The target is a DUF6911 family protein from Pseudomonadota, possibly just one domain of it.

Target sequence: MKFLLSWVIEDKGGHTYSFNWDFLKNLLINLKNSRGSITLSIIDRETGITSLQTQAENNNYLLTLEDETEDEIDIKSYFNELGEQGQIEILGDYWDKRQVTNDYSMILDMFSQYYLTGDINRDYIK

Starting antibody Fv, numbered sequentially along each chain: VH: EVQLQQSGAELVKPGASVKLSCKASGYIFTNFHMHWVKQRPGRGLEWIGRINVLLDIVKYNEKFKSKATLTVDKPSSTAYMQLSSLTSEDSAVYYCARLDLGEYAGLKYWGQGTTLTVSS VL: QAVVTQESALTTSPGETVTLTCRSSTGAITTGTKVNWVQEKPDHLFTGLIGGKNNRLPGVPARFSGSLIGNKAALTITGAQTEDEAIYFCALLLGYEWVFGGGTKLTVL

Modelled complex:
């Protein structure tokens, strides 16, 4: 699997094709209590999850993925059906509160799974 | 606030090419895909294609593969569409639109449109 | 080649409920189908209303709702207002391509 890792945290961004888990984990730590995004993409894949992204502000996280089949593209996100309804602002836009989690450990675990296996647990992904 | 600001109206001759622009502001440009849509009177809307801004990967409507070329300039947060070998059939209003992600995969924000007139 | 079909025009009055429909020539629209509804007001002012699987986009007035009726997608305006006079387009994600309908001109008198 060939990865592209891209990030913007506060006013600083970057990208790299070469990194280890510790580098990615440190970006995720830096996103905590901050604002920005981290995107991890598998660039040599035609089917499966081609991109995993988190957008964050004030320990509120969106988690989205791009899932491709031979015939379809699907854009999915974290979604808690039992969550509080309403809206919350993240990175200049408004999102359904049910798309948003404050569970940093879940975000870290999803990026760990994707980095290691190219897939994630989809229990909370719709 | 999210805004998509498109370039001004164009008047061009048949056979020429034109490059239309769409400048994004108020969000992280590389986090979303940009879509392009054509509108002719009485013909409704036609989806031209989308560009994955981060990866520079494009999916085209088959009808537009030989007509349109989608690109981005990440430093300026600007998406471009070049239309080649222009004919009167290319006279239309062209829009950029940002697709929201996940459960609400919707064309939430639209540019104001660019009118292209192809006239001899 | 897929064709997405909408009513060409509908007329309603302020306070009434009106439903616009959208169907695909290639099959039934299901709960898994990505459906968009967008509103066009004069001078090419486009606004997204419904996205994903018939979900109202955040910030859209509550009188707008997306649903499935039989094998069609539907946009319902509950308690139409004069400012709802517009052209309404549906779009379906069919494979990798978004296919738009021809649009419904809604008149509110």
């Amino acid at each position: 699997m060939k990865f592209l890792l891209s990030w913007v945290i506060e006013d600083k961004g970057g990208h790299t094709y070469s990194f280890n888990w510790d580098f990615l984990k440190n970006l995720l730590i830096n996103l905590k209590n901050s604002r920005g995004s981290i995107t991890l993409s598998i660039i040599d894949r035609e089917t499966g999850i081609t991109s995993l992204q988190t957008q964050a502000e004030n320990n509120n996280y969106l988690l989205t993925l791009e899932d491709e089949t031979e015939d379809e593209i699907d854009i999915k996100s974290y979604f808690n059906e039992l969550g509080e309804q309403g809206q919350i602002e993240i990175l200049g836009d408004y999102w359904d509160k049910r798309q948003v989690t404050n569970d940093y450990s879940m975000i870290l675990d999803m990026f760990s799974q994707y980095y290691l296996t190219g897939d994630i647990n989809r229990d909370y992904i719709k | 606030e999210v805004q998509l600001q498109q370039s001004g109206a164009e008047l061009v001759k048949p056979g020429a090419s034109v490059k239309l622009s769409c400048k994004a502001s108020g969000y992280i440009f590389t986090n979303f895909h940009m879509h392009w849509v054509k509108q002719r009177p009485g013909r409704g809307l036609e989806w031209i294609g989308r560009i994955n801004v981060l990866l520079d990967i494009v999916k085209y409507n088959e009808k537009f593969k030989s007509k349109a070329t989608l690109t981005v300039d990440k430093p300026s947060s600007t998406a471009y569409m070049q239309l080649s070998s222009l004919t009167s059939e290319d006279s239309a209003v062209y829009y950029c639109a940002r697709l929201d992600l996940g459960e609400y995969a919707g064309l939430k924000y639209w540019g104001q449109g660019t009118t292209l007139t192809v006239s001899s | 080649q897929a064709v997405v079909t909408q009513e060409s025009a509908l007329t309603t009055s302020p306070g009434e409920t009106v439903t616009l429909t959208c169907r695909s020539s290639t099959g039934a629209i299901t709960t898994g189908t990505k459906v968009n509804w967008v509103q066009e007001k004069p001078d090419h002012l486009f606004t997204g209303l419904i996205g994903g699987k018939n979900n109202r986009l955040p910030g859209v007035p509550a009188r707008f709702s997306g649903s499935l009726i039989g094998n069609k997608a539907a946009l319902t305006i509950t308690g139409a207002q004069t400012e709802d006079e517009a052209i309404y387009f549906c779009a379906l994600l069919l494979g990798y391509e978004w296919v738009f309908g021809g649009g419904t001109k809604l008149t509110v008198l």

Every structure and every outcome here comes from computational prediction, not from measurement.

## Heavy-chain 28

We begin with valine in place of heavy-chain Ile28, a CDR-H1 residue that rests against Val8 and Gly36 in the target's strands. Should this replacement be made, recognition of the target is predicted to deteriorate sharply.

The mutant has no reliable docked position, so we have no new contacts to examine. Valine is only one carbon smaller, which suggests that this patch needs the reach of isoleucine. The starting design remains our baseline.

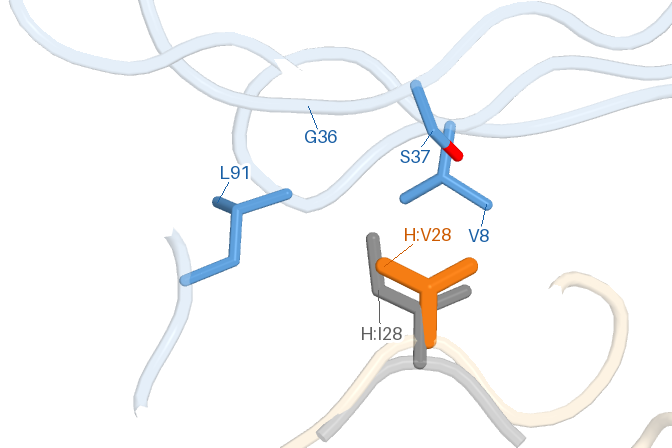
Valine in place of heavy-chain Ile28 near target Val8, Gly36, Ser37 and Leu91, with the old side chain gray, the new one orange and the target's residues blue. These views use one predicted model apiece and draw its polar contacts as dashes; the text goes by what most predictions agree on, which may be fewer bonds.

## Heavy-chain 52

Next comes glutamate in place of heavy-chain Asn52, in CDR-H2, where the asparagine just grazes target Glu66. For predicted binding, this is likely a wash.

The new acid sits near target Glu66 and Glu68, where we would expect repulsion. Elsewhere, though, heavy-chain Leu99 settles against target Ile75, and heavy-chain Leu101 forms a backbone hydrogen bond to target Gln99. These effects may cancel, and we keep the baseline.

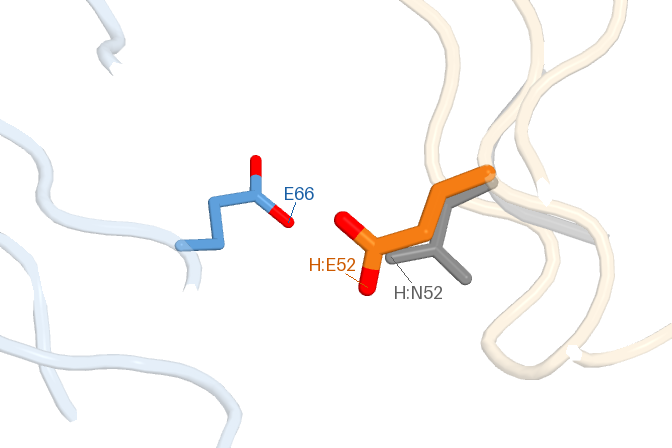
Glutamate in place of heavy-chain Asn52, beside target Glu66.

## Heavy-chain 103

Now we put proline in place of heavy-chain Glu103, in CDR-H3. The glutamate lies against target Phe79, and its backbone hydrogen-bonds to target Ser77. Given this replacement, predicted binding rises.

Proline gives up the hydrogen bond but keeps Phe79 and adds target Gln99. Further off, heavy-chain Arg50 pairs with target Glu68, heavy-chain Leu55 meets target Ile49, and light-chain Tyr96 bonds backbone to backbone with target Asp71, while light-chain Pro58 leaves target Gln87. A nonpolar ring plausibly suits the aromatic neighbour better than an acid does, and it may stiffen the loop. This mutant becomes the baseline.

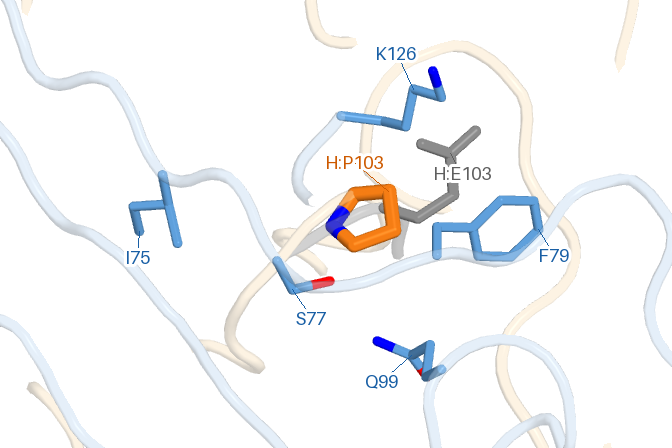
Proline in place of heavy-chain Glu103, with target Ile75, Ser77, Phe79, Gln99 and Lys126.

## Heavy-chain 59 and 99

This mutant has glycine in place of heavy-chain Lys59 and isoleucine in place of heavy-chain Leu99. The lysine, in CDR-H2, skims the target loop around Glu68, Thr69 and Glu70, and the leucine, in CDR-H3, brushes target Ile75. What the pair does to modelled binding, relative to the baseline, is reduce it.

Gly59 makes no lasting contact, and Ile99 still only brushes Ile75. Heavy-chain Tyr104 gains target Phe79, but the Arg50 salt bridge to target Glu68 goes, as does the packing of heavy-chain Leu55 on target Ile49 and light-chain Pro58 on target Trp95. Removing a positive charge beside an acidic loop could be the cost, though we cannot separate the two replacements. Neither is kept.

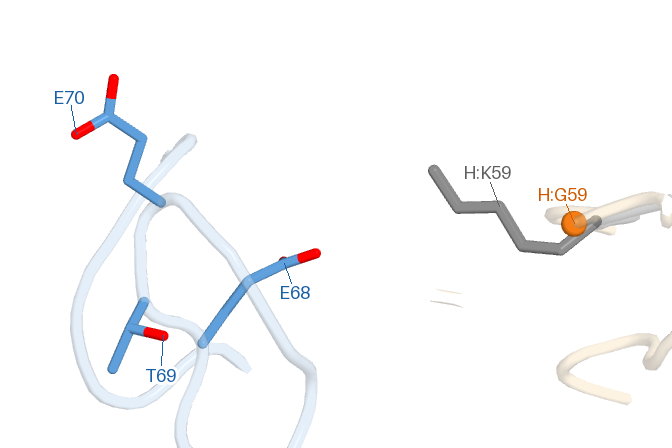
Glycine in place of heavy-chain Lys59, near target Glu68, Thr69 and Glu70.

## Heavy-chain 54 and 103

Here we have valine in place of heavy-chain Leu54, and glutamate back in place of heavy-chain Pro103. The leucine, in CDR-H2, lies on target Ser6 and Thr39, and the proline on target Phe79 and Gln99. The expected effect on affinity is strongly detrimental.

No convincing complex emerges. Notice that this mutant is simply the starting design with Val54. Since that design does dock with Glu103, suspicion falls on the valine, which may be too short to reach the target's strands. The baseline stands.

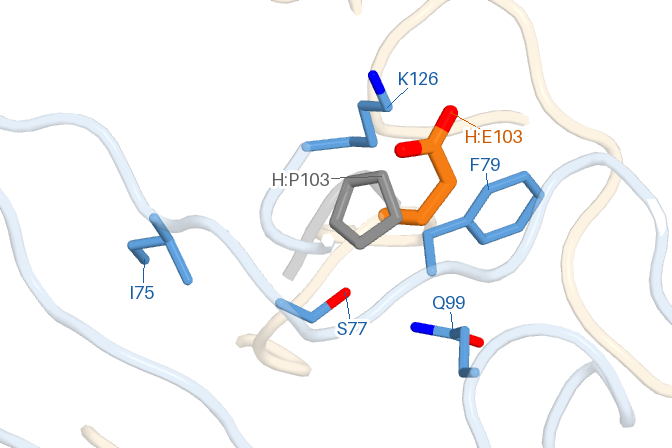
Glutamate in place of heavy-chain Pro103, with target Ile75, Ser77, Phe79, Gln99 and Lys126.

## Heavy-chain 55 and light-chain 96

Take alanine in place of heavy-chain Leu55, together with glycine in place of light-chain Tyr96. The leucine touches target Ile49. The tyrosine, in CDR-L3, lies along target Glu70 and Asp71 and shares a backbone hydrogen bond with the latter. In the prediction, engagement of the target wanes.

Gly96 keeps the backbone bond but not the packing, and Ala55 has no stable contact. The Arg50 salt bridge to target Glu68 and the light-chain Pro58 contact with target Trp95 also disappear, although heavy-chain Asp100 no longer crowds the like charge of target Asp93. Lost side-chain surface is the likely cause, at either position or both. We leave these replacements behind.

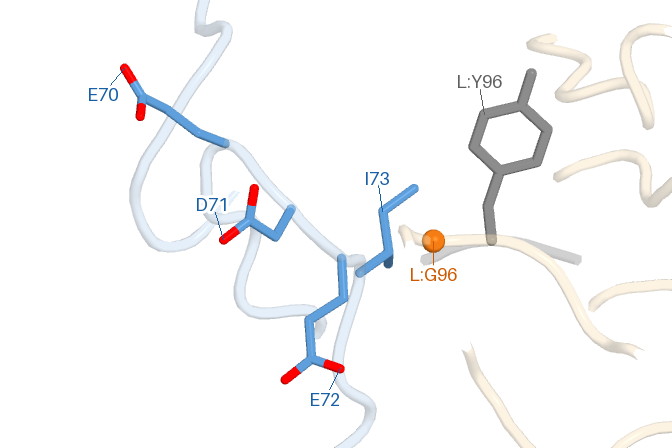
Glycine in place of light-chain Tyr96, beside target Glu70, Asp71, Glu72 and Ile73.

## Heavy-chain 27 and 104

Now consider leucine in place of heavy-chain Tyr27 and arginine in place of heavy-chain Tyr104. Tyr27, in CDR-H1, hardly reaches target Leu91. Tyr104, in CDR-H3, hydrogen-bonds to target Asp96 and packs against both it and target Gln99. Should both replacements be made, we expect recognition to deteriorate severely.

The mutant cannot be placed on the target with any confidence. Arginine might seem a natural partner for Asp96, but it lacks the tyrosine's ring and brings a positive charge toward the target's own Arg98. Tyr27 could equally be supporting the shape of its loop, so the cause stays open. The baseline is unchanged.

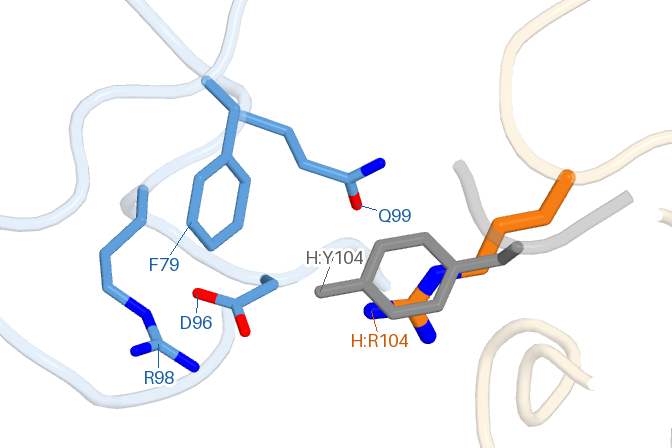
Arginine in place of heavy-chain Tyr104, with target Phe79, Asp96, Arg98 and Gln99.

## Heavy-chain 100 and 105

Within CDR-H3, we put threonine in place of heavy-chain Asp100 and leucine in place of heavy-chain Ala105. The aspartate has been found close to another acid, target Asp93, while the alanine makes no consistent contact. For predicted binding, the pair is likely an improvement.

Thr100 now packs against target Trp95, and Leu105 reaches target Ile75. One replacement removes a possible repulsion and the other adds a hydrophobic contact, so either or both could account for the gain. Both enter the baseline.

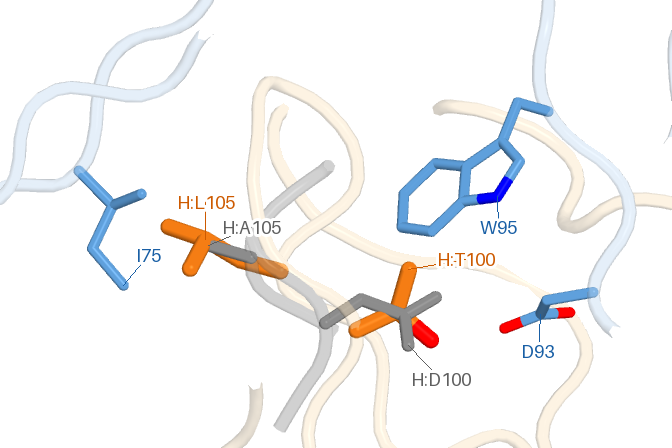
Threonine in place of heavy-chain Asp100 and leucine in place of heavy-chain Ala105, with target Ile75, Asp93 and Trp95.

## Heavy-chain 98

Next is isoleucine in place of heavy-chain Arg98, which forms a salt bridge with target Asp93 from the base of CDR-H3. Given this replacement, computed binding drops steeply.

No dependable binding arrangement remains. Isoleucine cannot answer the charge on Asp93, and because this is the only change, we can reasonably infer that the arginine anchors the complex, perhaps also bracing its own loop. We retain Arg98.

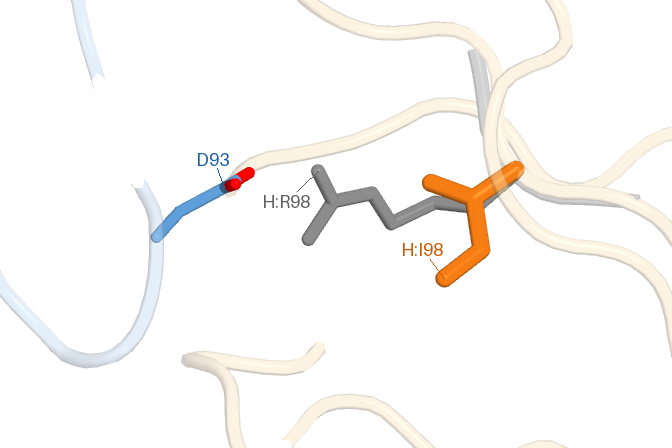
Isoleucine in place of heavy-chain Arg98 near target Asp93, with the mutant laid onto the earlier design's pose.

## Heavy-chain 55 and 103

This mutant carries isoleucine in place of heavy-chain Leu55, which contacts target Ile49, and threonine in place of heavy-chain Pro103, which contacts target Phe79 and Gln99. What it does to predicted binding is reduce it greatly.

Ile55 merely grazes target Leu4 and Ile43, and Thr103 lies against target Lys126 instead. Both positions have lost their former partners. Branching close to the backbone may fit poorly at 55, or the loop may miss its proline, and this mutant cannot tell us which. The baseline holds.

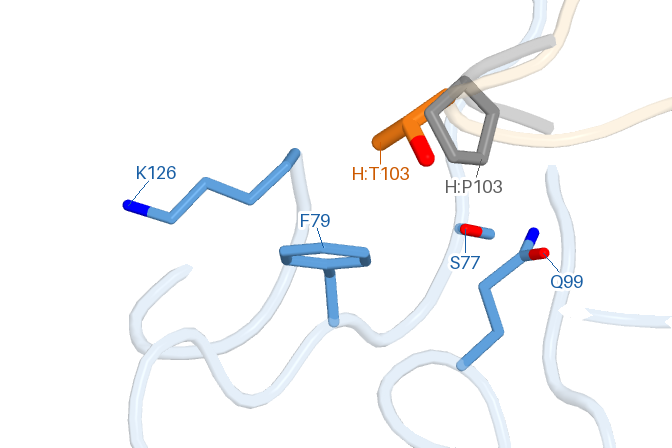
Threonine in place of heavy-chain Pro103, with target Ser77, Phe79, Gln99 and Lys126.

## Heavy-chain 54 and 102

We now pair valine in place of heavy-chain Leu54 with tyrosine in place of heavy-chain Gly102. The leucine sits on target Ser6 and Thr39, and the glycine, in CDR-H3, lightly touches target Ile75, Ser77 and Gln99. The modelled effect on affinity is heavily detrimental.

The antibody docks differently, with Val54 on target Leu4 and Tyr102 on target Thr39, Ser51 and Gln53. There may be no room for a ring at 102 in the original arrangement, but Val54 is already under suspicion, so we cannot single out the tyrosine. Neither goes forward.

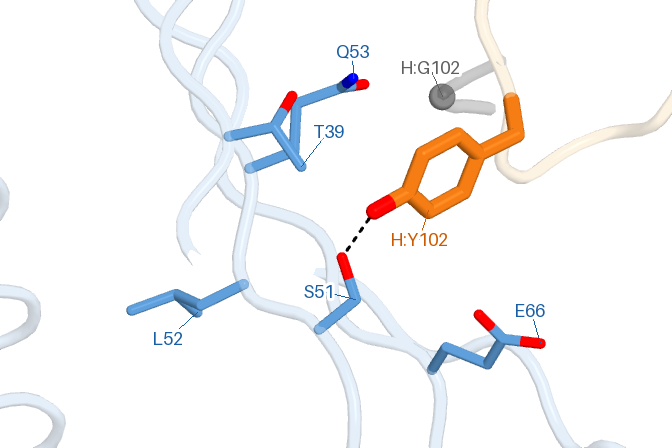
Tyrosine in place of heavy-chain Gly102, with target Thr39, Ser51, Leu52, Gln53 and Glu66, and the old binder laid onto the new pose.

## Light-chain 31 and 94

Here we place glutamate at light-chain Thr31, in CDR-L1, and tyrosine in place of light-chain Leu94, in CDR-L3. Neither original residue holds a steady contact with the target. Engagement of the target is predicted to intensify.

The new residues make no steady contact either. Instead, heavy-chain Asn52 gains a hydrogen bond to target Glu68, and light-chain Tyr96 packs against target Thr69 and hydrogen-bonds to its backbone. Direct contacts do not explain the result, although an indirect adjustment of neighbouring loops might. We adopt both replacements.

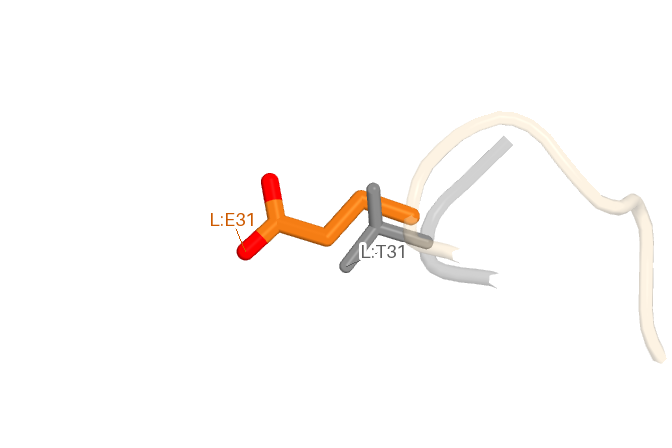
Glutamate in place of light-chain Thr31, with no target residue close enough to be drawn.

## Heavy-chain 104

Now we try tryptophan in place of heavy-chain Tyr104, which hydrogen-bonds to target Asp96 and rests on Asp96 and Gln99. Should this replacement be made, predicted recognition continues essentially unaltered.

Tryptophan loses the hydrogen bond, keeps the packing and extends to target Phe79. Heavy-chain Leu101 also picks up target Trp95, and heavy-chain Pro103 picks up target Lys126. The extra surface seems to make up for the lost bond, so either ring may serve. The baseline keeps its tyrosine.

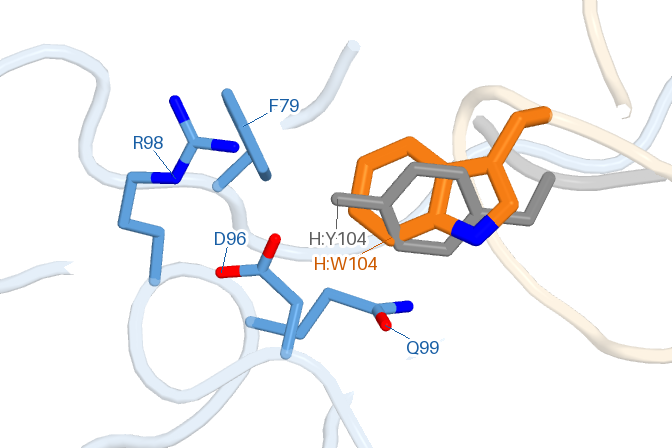
Tryptophan in place of heavy-chain Tyr104, with target Phe79, Asp96, Arg98 and Gln99.

## Light-chain 58 and 96

Consider lysine in place of light-chain Pro58 and proline in place of light-chain Tyr96. Pro58, in CDR-L2, leans on the target's Tyr94. Tyr96 covers target Thr69, Asp71, Glu72 and Ile73, hydrogen-bonding to the backbone of Thr69 and Glu72. For computed binding, this pair is likely a major setback.

Lys58 finds no steady partner, and Pro96 only grazes Ile73. Heavy-chain Leu55 gains target Ile43, but heavy-chain Asn31 lets go of target Gln55, and heavy-chain Asn52 loses its bond to target Glu68. Giving up both light-chain footholds probably unsettles the heavy chain too. We keep neither replacement.

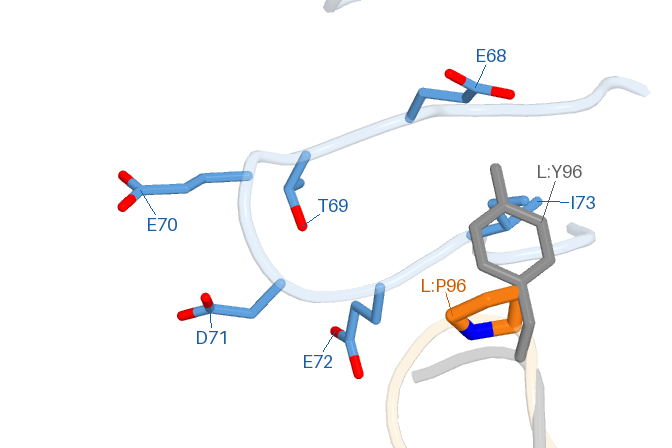
Proline in place of light-chain Tyr96, beside target Glu68, Thr69, Glu70, Asp71, Glu72 and Ile73.

## What this target wants

Our best design combines heavy-chain Thr100, Pro103 and Leu105 with light-chain Glu31 and Tyr94. It is predicted to bind far better than the starting antibody, with a confidently modelled interface.

Final sequence: VH: EVQLQQSGAELVKPGASVKLSCKASGYIFTNFHMHWVKQRPGRGLEWIGRINVLLDIVKYNEKFKSKATLTVDKPSSTAYMQLSSLTSEDSAVYYCARLTLGPYLGLKYWGQGTTLTVSS VL: QAVVTQESALTTSPGETVTLTCRSSTGAITEGTKVNWVQEKPDHLFTGLIGGKNNRLPGVPARFSGSLIGNKAALTITGAQTEDEAIYFCALLYGYEWVFGGGTKLTVL

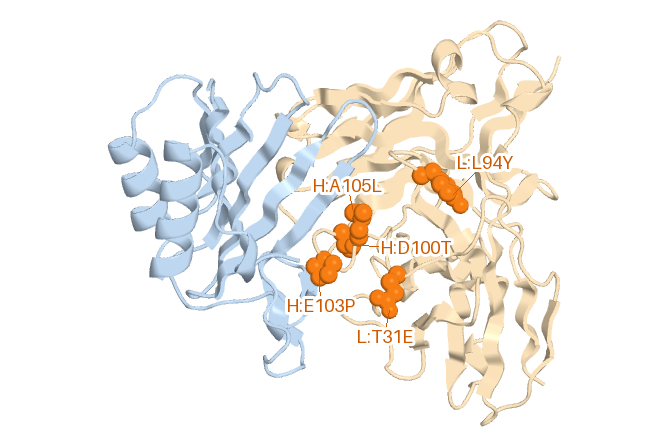
The whole final complex, with the target pale blue, the binder pale orange and the side chains that differ from the start as orange spheres.

On the target's strands, the predictions favor full-length aliphatic side chains: heavy-chain Ile28 on Val8 and Gly36, Leu54 on Ser6 and Thr39, and, less certainly, Leu55 on Ile49. Between these patches, heavy-chain Asn31 hydrogen-bonds to target Ser37, Gln53 and Gln55.

In CDR-H3, they favor a largely nonpolar surface, with heavy-chain Leu101 and Leu105 on target Ile75, Pro103 against target Phe79 and Gln99, and an aromatic ring at 104 over target Asp96.

The target's acids are best met, in these models, by positive charges and hydrogen-bond donors. Heavy-chain Arg98 and Tyr109 hold Asp93, with a neutral residue at heavy-chain 100, while heavy-chain His33, Arg50, Asn52 and Lys59 line the stretch from Glu66 to Glu70. Light-chain Tyr96 covers the adjoining loop, and light-chain Pro58 rests on target Tyr94.

Most clearly, the predictions argue against shortening heavy-chain 28 or 54 to valine and against replacing heavy-chain Arg98 with a hydrophobic residue. More tentatively, since those replacements come in pairs, they discourage adding bulk at heavy-chain 102 or removing the aromatic ring from heavy-chain 104 or light-chain 96.